# Binder variants against a putative HIT family hydrolase

The target is a putative HIT family hydrolase from Alphaproteobacteria.

Target sequence: MFKLNERIDNDTFEICELSLCKVLLMNDAQYPWIILVPMIEGMTEMHHIPQEKQAELYKNINQASEIMERLFAPKSLNVAALGNVVSQLHIHVVARFETDIAWPGPIWGQHPAQPYQNDERLNKLKEAFQQLQSRS

Starting binder sequence: GSTITTTIEAKAIENGWLVTVRVTTELGTVEFFFVIPADTEGDEYELLINVRVRRGDDGDDDDYERRRLRVRVDLRELRRQQ

Predicted starting complex, target first:
């Protein structure tokens, strides 16, 4: 039975559920930063995803990446799976700018998180994902 | 019903305060850490966090909902404590 990891749950706000992945906003206002969690019990690595679901995982990552690109017009997207602290499989999609505080390094382990002070970005993301699902 | 208890601790650092927000619910305690810069203006610093609360009064830890909690930090108090 799939259950979201407690630390992931506490560190994020929910955006939506796609066909395979729960989509969450990391509570760090320094970056537009979402994660996708495949709603499959026991997954820790991307290659452990059942063969018949791998195309759907890539589709969800593409959907999220396209929204992040459209909304934030970043210099680059960083897409990664990092399981050392939280082993439950979660794929980061981070919009990067030459002006962001960690540039040009990766964002992980660089600076303390800065929680959001309002829900404006969360609502913008929720709206964009809702439009994606109603368009189809 | 559900009780949410919030405590806020702050430690002065070179360019501001390292703040710990500890939130206790029926499901446990979670800590949030962040930095408030020294040049932050105003009397309050407001932030959002997510907490887990038990859904209903049935007592099942696996049956929870997520709730956005608005936390306010009194900047006047932090400045006085330096």
């Amino acid at each position: 039975m799939f259950k979201l990891n407690e630390r992931i749950d506490n560190d994020t706000f929910e955006i939506c559920e796609l066909s395979l992945c729960k989509v969450l906003l990391m509570n760090d206002a320094q970056y537009p930063w979402i994660i996708l969690v495949p709603m499959i019990e026991g997954m820790t690595e991307m290659h452990h995803i059942p063969q018949e679901k791998q195309a759907e995982l890539y589709k969800n990552i593409n959907q999220a990446s396209e929204i992040m690109e459209r909304l934030f017009a970043p210099k680059s997207l960083n897409v990664a799976a990092l399981g050392n602290v939280v082993s439950q499989l979660h794929i980061h999609v981070v919009a990067r700018f030459e002006t962001d505080i960690a540039w040009p390094g990766p964002i992980w382990g660089q600076h303390p998180a800065q929680p959001y002070q309002n829900d404006e970005r969360l609502n913008k993301l929720k709206e964009a994902f809702q439009q994606l699902q109603s368009r189809s | 019903g559900s009780t949410i208890t919030t405590t806020i601790e702050a430690k002065a650092i070179e360019n501001g305060w390292l703040v710990t927000v500890r939130v206790t619910t029926e499901l446990g305690t979670v800590e949030f850490f962040f930095v408030i810069p020294a040049d932050t203006e105003g009397d309050e610093y407001e932030l959002l966090i997510n907490v887990r609360v038990r859904r209903g009064d049935d007592g099942d830890d696996d049956d929870y909902e997520r709730r956005r909690l608005r936390v306010r930090v009194d900047l006047r108090e932090l400045r006085r404590q330096q």

All structures and binding outcomes here are computed predictions, not measurements.

## The surface around target Phe13 and Asp9

The first trial, R68I, is predicted to bind better than the starting design. On binder strand 5, Arg68 lies against target Phe13 and Leu122 and forms a salt bridge with target Asp119, but it also sits near the target's positive Lys126. Isoleucine keeps only the Phe13 contact. A compact hydrophobic group probably suits that ring, and removing the repulsion may make up for the lost bridge. The mutation is carried forward.

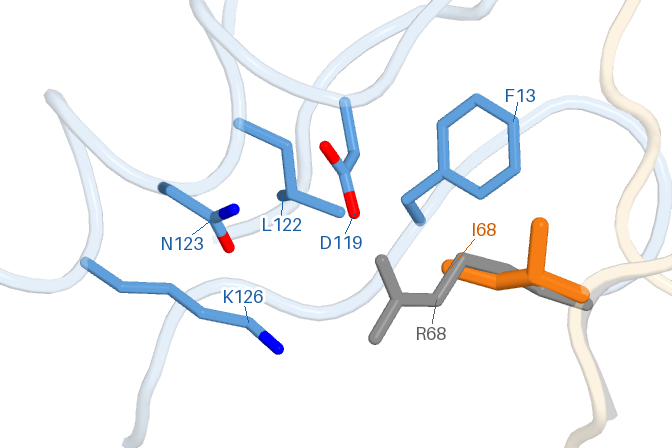
R68I, with the old side chain in gray, the new one in orange, and target residues including Phe13, Asp119 and Lys126 in blue. Dashes in these pictures mark polar contacts in a single prediction; the discussion ignores those that don't recur across predictions.

L48Q, on binder strand 4, is predicted to be harmful relative to the best design so far. Leu48 nestles among target Phe13, Tyr116, Asn118 and Asp119, while its backbone hydrogen-bonds to target Asn27 and Tyr116. Glutamine preserves those bonds but trades the packing against Tyr116 and Asp119 for target Gln117, and binder Val35 loses its backbone bond to target Gln114. An amide seems a poor match for the aromatic neighbors, so leucine stays.

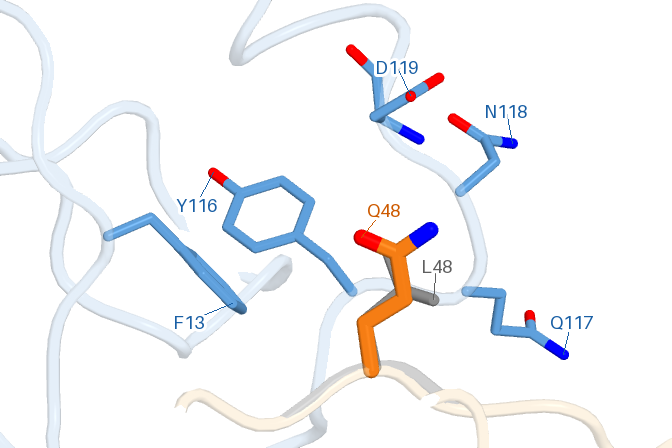
L48Q among target Phe13, Tyr116, Gln117, Asn118 and Asp119.

R66H is predicted to be harmless, though no improvement, and is not kept. Arg66, on binder strand 5, forms salt bridges with target Asp9 and Glu14 while lying near the like-charged target Lys22. Histidine gives up both the bridges and the repulsion, but still touches Asp9 and hydrogen-bonds to it. Binder Asn50 also gains a bond to the backbone of target Thr12. The gains and losses apparently cancel.

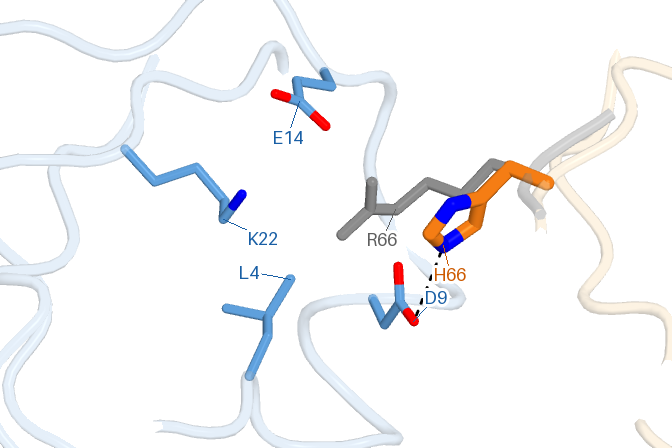
R66H beside target Asp9, Glu14 and Lys22.

At the same position, R66Y is disfavored by the calculation. Tyrosine makes the same kinds of contact with target Asp9 as histidine, and the extra bond from binder Asn50 appears again. This time, however, binder Arg52 loses its packing against Asp9 and binder Tyr64 loses its hydrogen bond to it. The larger ring may crowd these neighbors, and arginine is retained.

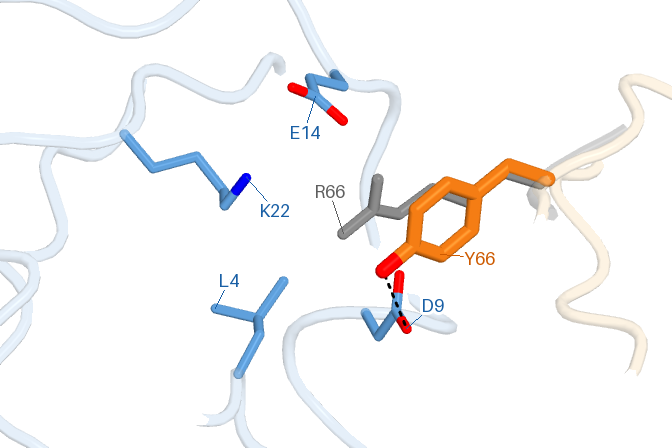
R66Y with target Leu4, Asp9, Glu14 and Lys22.

## Strand 4 along target Tyr116 and Gln117

With L48H, the design is far less likely to bind, by the model. No reliable placement of the binder emerges, so there are no new contacts to inspect. One plausible reading is that a rigid, polar ring cannot fill the space leucine occupies between target Phe13 and Tyr116. The mutation is dropped.

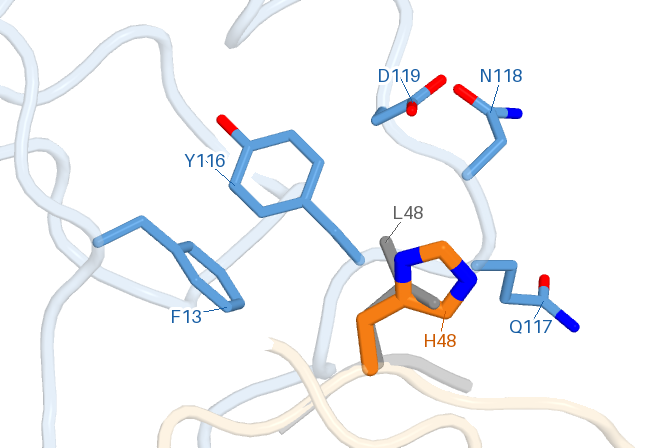
L48H with target Phe13 and the stretch from Tyr116 to Asp119.

E46P is predicted to be helpful, and it joins R68I in the best design so far. Both glutamate and proline at this strand 4 position bond to target Gln117 through the binder's backbone, while binder Val35 and Tyr45 lose their hydrogen bonds to target Gln114. The contacts therefore do not explain the gain. Proline may hold the backbone in a suitable shape, or shedding a negative charge may help against a fairly acidic site.

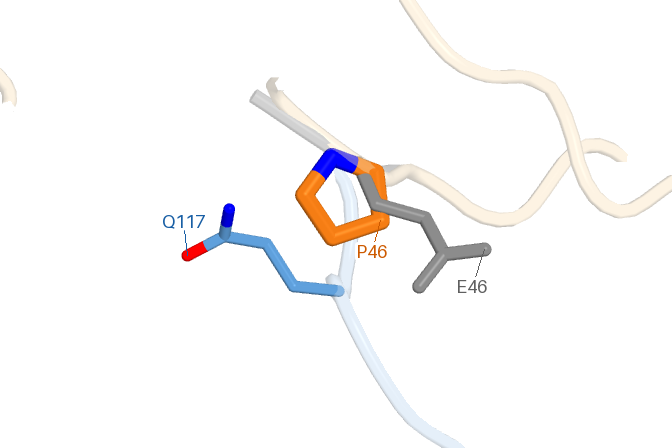
E46P next to target Gln117.

## The acidic helix, target Glu6 to Asp11

Y64K, on binder strand 5, is predicted to bind far worse and is discarded. In the model of the best design so far, Tyr64 only grazes target Lys3 and Asp9, and lysine finds no lasting partner. Binder Arg52 loses its packing and salt bridge with target Glu6, although binder Tyr45 and Asn50 gain hydrogen bonds. The direct contacts hardly account for so large a penalty. Perhaps the ring helps position the nearby binder arginines, which another positive charge would unsettle.

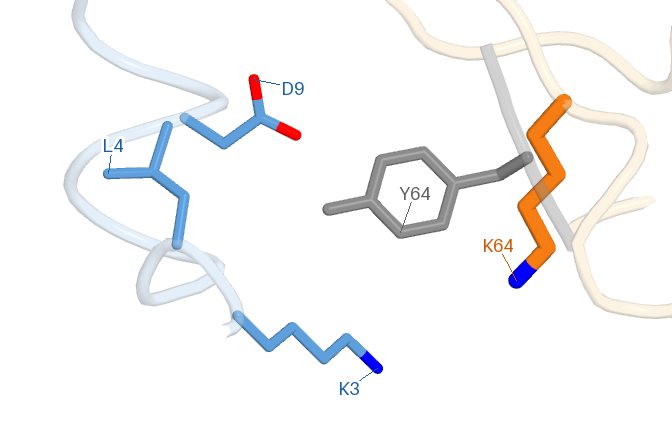
Y64K near target Lys3, Leu4 and Asp9.

The calculation disfavors R52E, on binder strand 4. Arg52 rests against target Glu6 and Asp9 and forms salt bridges with both, whereas glutamate loses these contacts and puts a negative charge near Glu6. Charge reversal against an acidic helix is the likely cost. New hydrogen bonds from binder Asn50 to the backbone of target Thr12, and from binder Arg66 to target Asn10, do not compensate, so arginine stays.

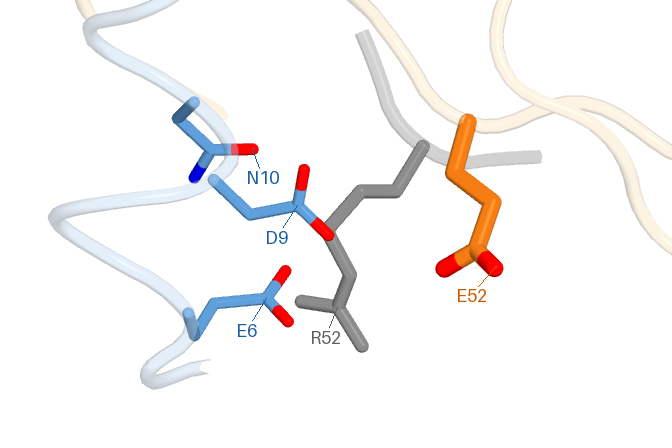
R52E facing target Glu6, Asp9 and Asn10.

F32K, on binder strand 3, makes the design more likely to bind, by the model. Phe32 merely brushes target Asn10. Lysine hydrogen-bonds to that residue's backbone, forms a salt bridge with target Asp11 and lies against target Pro115. A non-aromatic side chain may fit better than a broad ring between the target's helix and loop, though this trial cannot tell which new contact, if any, matters. F32K is carried forward with R68I and E46P.

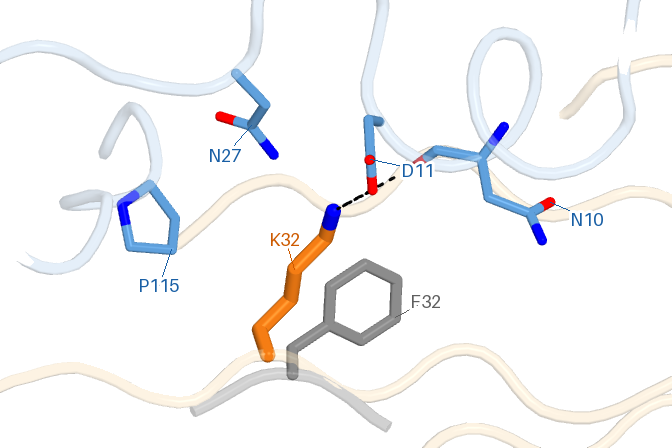
F32K with target Asn10, Asp11, Asn27 and Pro115.

## Strand 4 and the loop that follows it

L48R is strongly disfavored by the calculation and is not kept. Arginine preserves leucine's backbone bonds and most of its packing. It also touches target Gln117, hydrogen-bonds to that residue's backbone and forms a salt bridge with target Asp119, so the contacts alone would suggest a gain. The likely trouble is the cost of fitting a long, charged side chain against target Phe13 and Tyr116, where it would have to shed water.

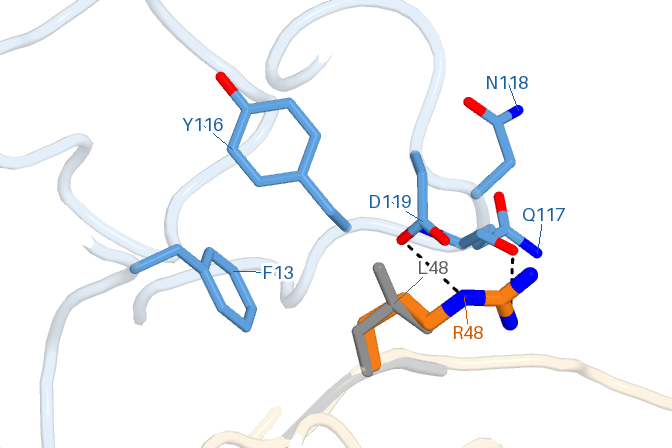
L48R among target Phe13, Tyr116, Gln117 and Asp119.

N50E, further along strand 4, is predicted to be harmful. Binder Asn50 touches target Phe13 and hydrogen-bonds to the backbone of target Asp9. Glutamate keeps the ring contact but bonds to the backbone of target Glu14 instead. Binder Arg52 then leaves target Glu6 for a salt bridge with Asp9, and binder Asp62 loses its bridge to target Lys3. Unlike asparagine, a charged carboxylate cannot donate a hydrogen bond, which may drive the rearrangement. Asparagine remains.

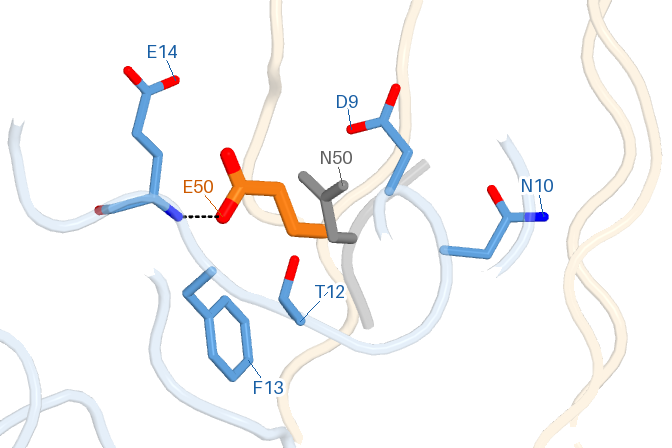
N50E beside target Asp9, Thr12, Phe13 and Glu14.

D62E leaves predicted binding about the same and is not adopted. Asp62, in a binder loop, pairs with target Lys3, while the longer glutamate makes no persistent contact. Binder Arg66 gains a hydrogen bond to the backbone of target Asp9. Either that offsets the loss, or the loop's salt bridge contributes little.

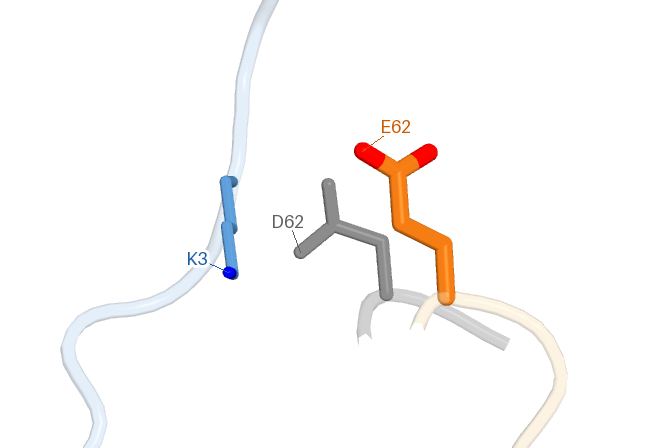
D62E near target Lys3.

R52M is predicted to bind worse than the best design so far, and arginine is kept. Binder Arg52 lies along target Glu6 and Asp9 with a salt bridge to Glu6, whereas methionine scarcely reaches Asp9. Binder Asp62 and Arg66 lose their bridges to target Lys3 and Glu14, respectively, and binder Tyr64 loses its bond to Asp9. Together with R52E, this suggests that the position needs positive charge as well as length.

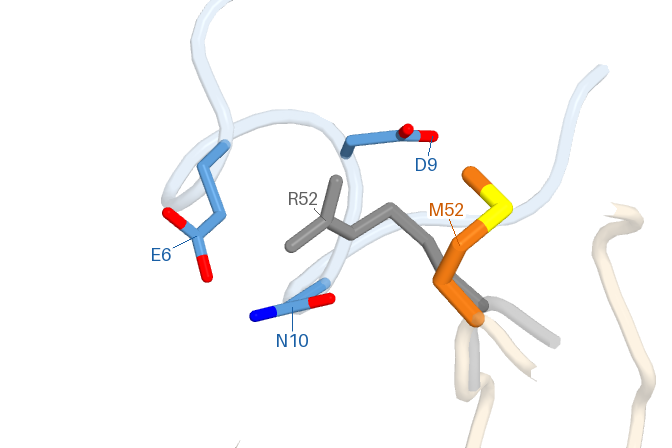
R52M facing target Glu6, Asp9 and Asn10.

## The target loop from Pro112 to Asp119 and its neighbors

With F34Y, on binder strand 3, the design is less likely to bind, by the model. Phe34 rests on target Gln114 and Pro115. Tyrosine instead lies against target Ala113 and Pro115 and hydrogen-bonds to target Asn27. Binder Val35 and Pro37 gain contacts along the loop, but binder Lys32 loses target Asp11 and Pro115, and binder Pro46 loses its bond to target Gln117. Accommodating the hydroxyl seems to shift how the loop sits on the binder, and the mutation is set aside.

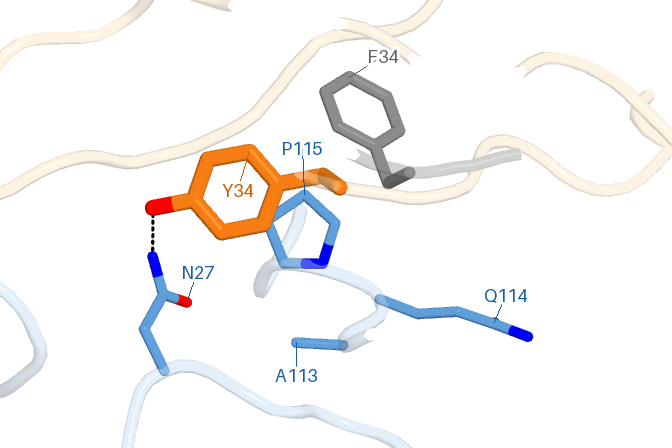
F34Y with target Asn27, Ala113, Gln114 and Pro115.

L48V is predicted to be harmful, so leucine stays. Valine keeps the backbone bonds and still touches target Phe13, Tyr116 and Asn118, but falls short of target Asp119. Binder Lys32 slips off target Pro115, while binder Arg52 gains a salt bridge with target Asp9. Being hydrophobic appears insufficient here, and the shorter, branched side chain probably fills the site less well.

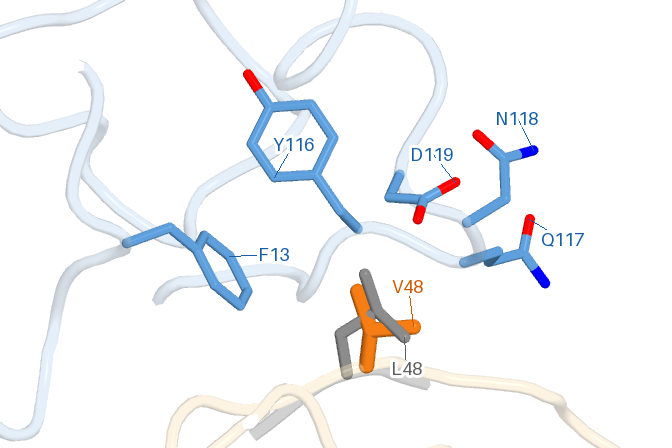
L48V among target Phe13, Tyr116, Asn118 and Asp119.

Y45Q, on binder strand 4, is disfavored by the calculation and is dropped. Both side chains lie against target Gln117, but with glutamine, binder Pro46 loses its backbone bond to that residue and binder Lys32 loses touch with target Pro115. A flat ring may support Gln117 better than a flexible amide does.

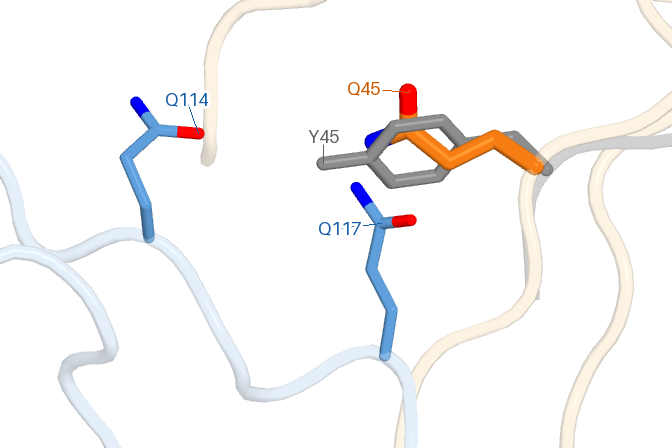
Y45Q beside target Gln114 and Gln117.

K32I is predicted to be neutral, and lysine is retained. Isoleucine keeps the contact with target Pro115 but loses the backbone bond to target Asn10 and the salt bridge with target Asp11. Those polar contacts therefore look dispensable. The earlier gain from F32K more likely comes from replacing the ring with a side chain that fits beside Pro115.

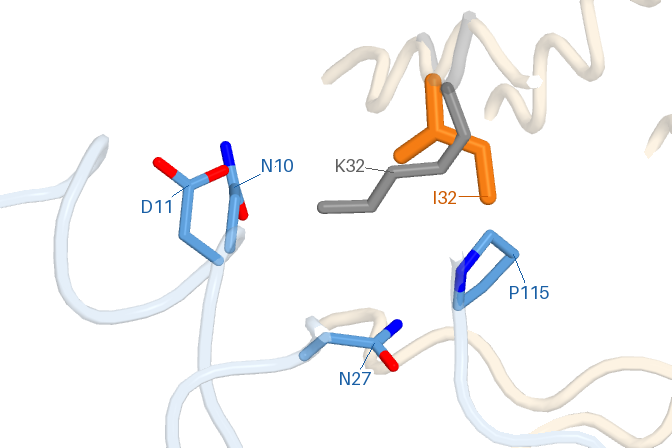
K32I with target Asn10, Asp11 and Pro115.

I68V makes little difference to predicted binding and is not carried forward. Valine touches target Phe13 as isoleucine does, consistent with a modest hydrophobic group being enough at this binder position. Binder Lys32 loses its contact with target Pro115 at no evident cost, so that contact alone is probably not decisive.

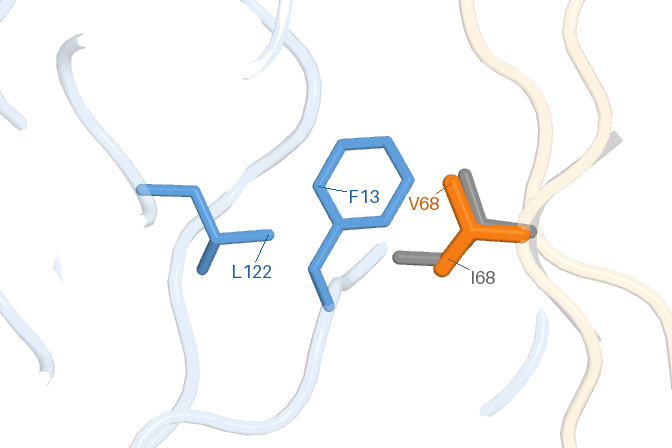
I68V near target Phe13 and Leu122.

Y45H is predicted to be harmless, without a gain, so tyrosine stays. Histidine lies against target Gln117 as tyrosine does and adds a hydrogen bond to it, while binder Pro46 loses its own. Since Y45Q also loses that bond and fares worse, the ring, perhaps helped by the new hydrogen bond, seems to make the difference.

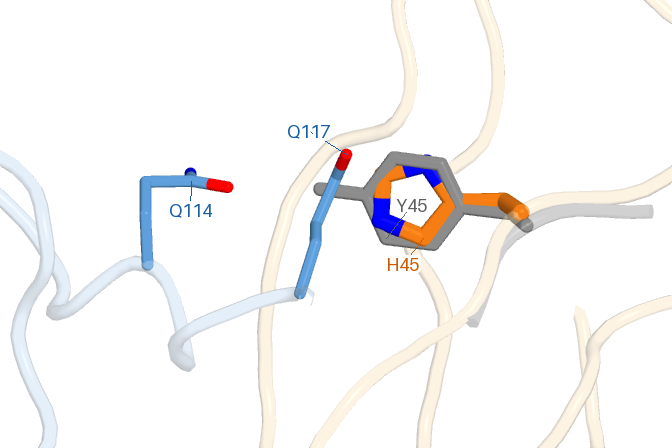
Y45H beside target Gln114 and Gln117.

## The whole interface

The best design overall carries F32K+E46P+R68I. It is predicted to bind far better than the starting design, and its interface is modeled with confidence.

Final binder sequence: GSTITTTIEAKAIENGWLVTVRVTTELGTVEKFFVIPADTEGDEYPLLINVRVRRGDDGDDDDYERRILRVRVDLRELRRQQ

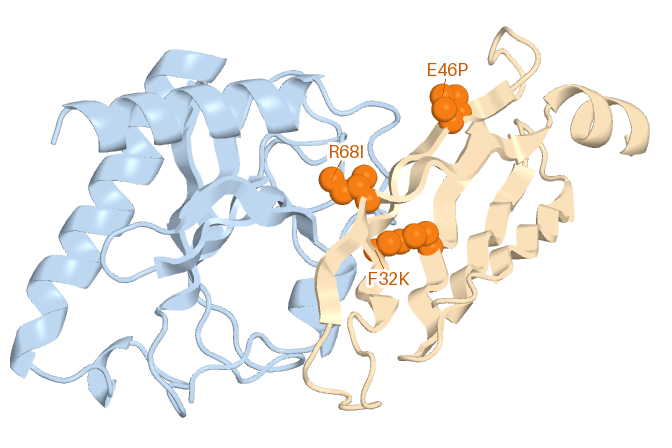
The final complex, with the target in pale blue, the binder in pale orange and the side chains of F32K+E46P+R68I as orange spheres.

The predictions favor a binder whose strand 4 backbone bonds to target Asn27, Tyr116 and Gln117, with leucine at position 48 seated against target Phe13 and Tyr116. Every replacement tried there is disfavored, histidine and arginine most severely. Along the target loop, the models prefer proline at binder position 46, a ring such as tyrosine or histidine at 45, phenylalanine over tyrosine at 34, and lysine or isoleucine over phenylalanine at 32. Beside target Phe13, binder position 68 does better with isoleucine or valine than with arginine.

Toward the target's acidic helix, the predictions favor binder Arg52, Asn50 and Tyr64, with arginine or histidine at 66 and either acidic residue at 62. They argue against glutamate at 50 or 52, methionine at 52, tyrosine at 66 and especially lysine at 64. Outside that polar cluster, they generally reward a side chain that fits over one that merely adds a salt bridge or hydrogen bond.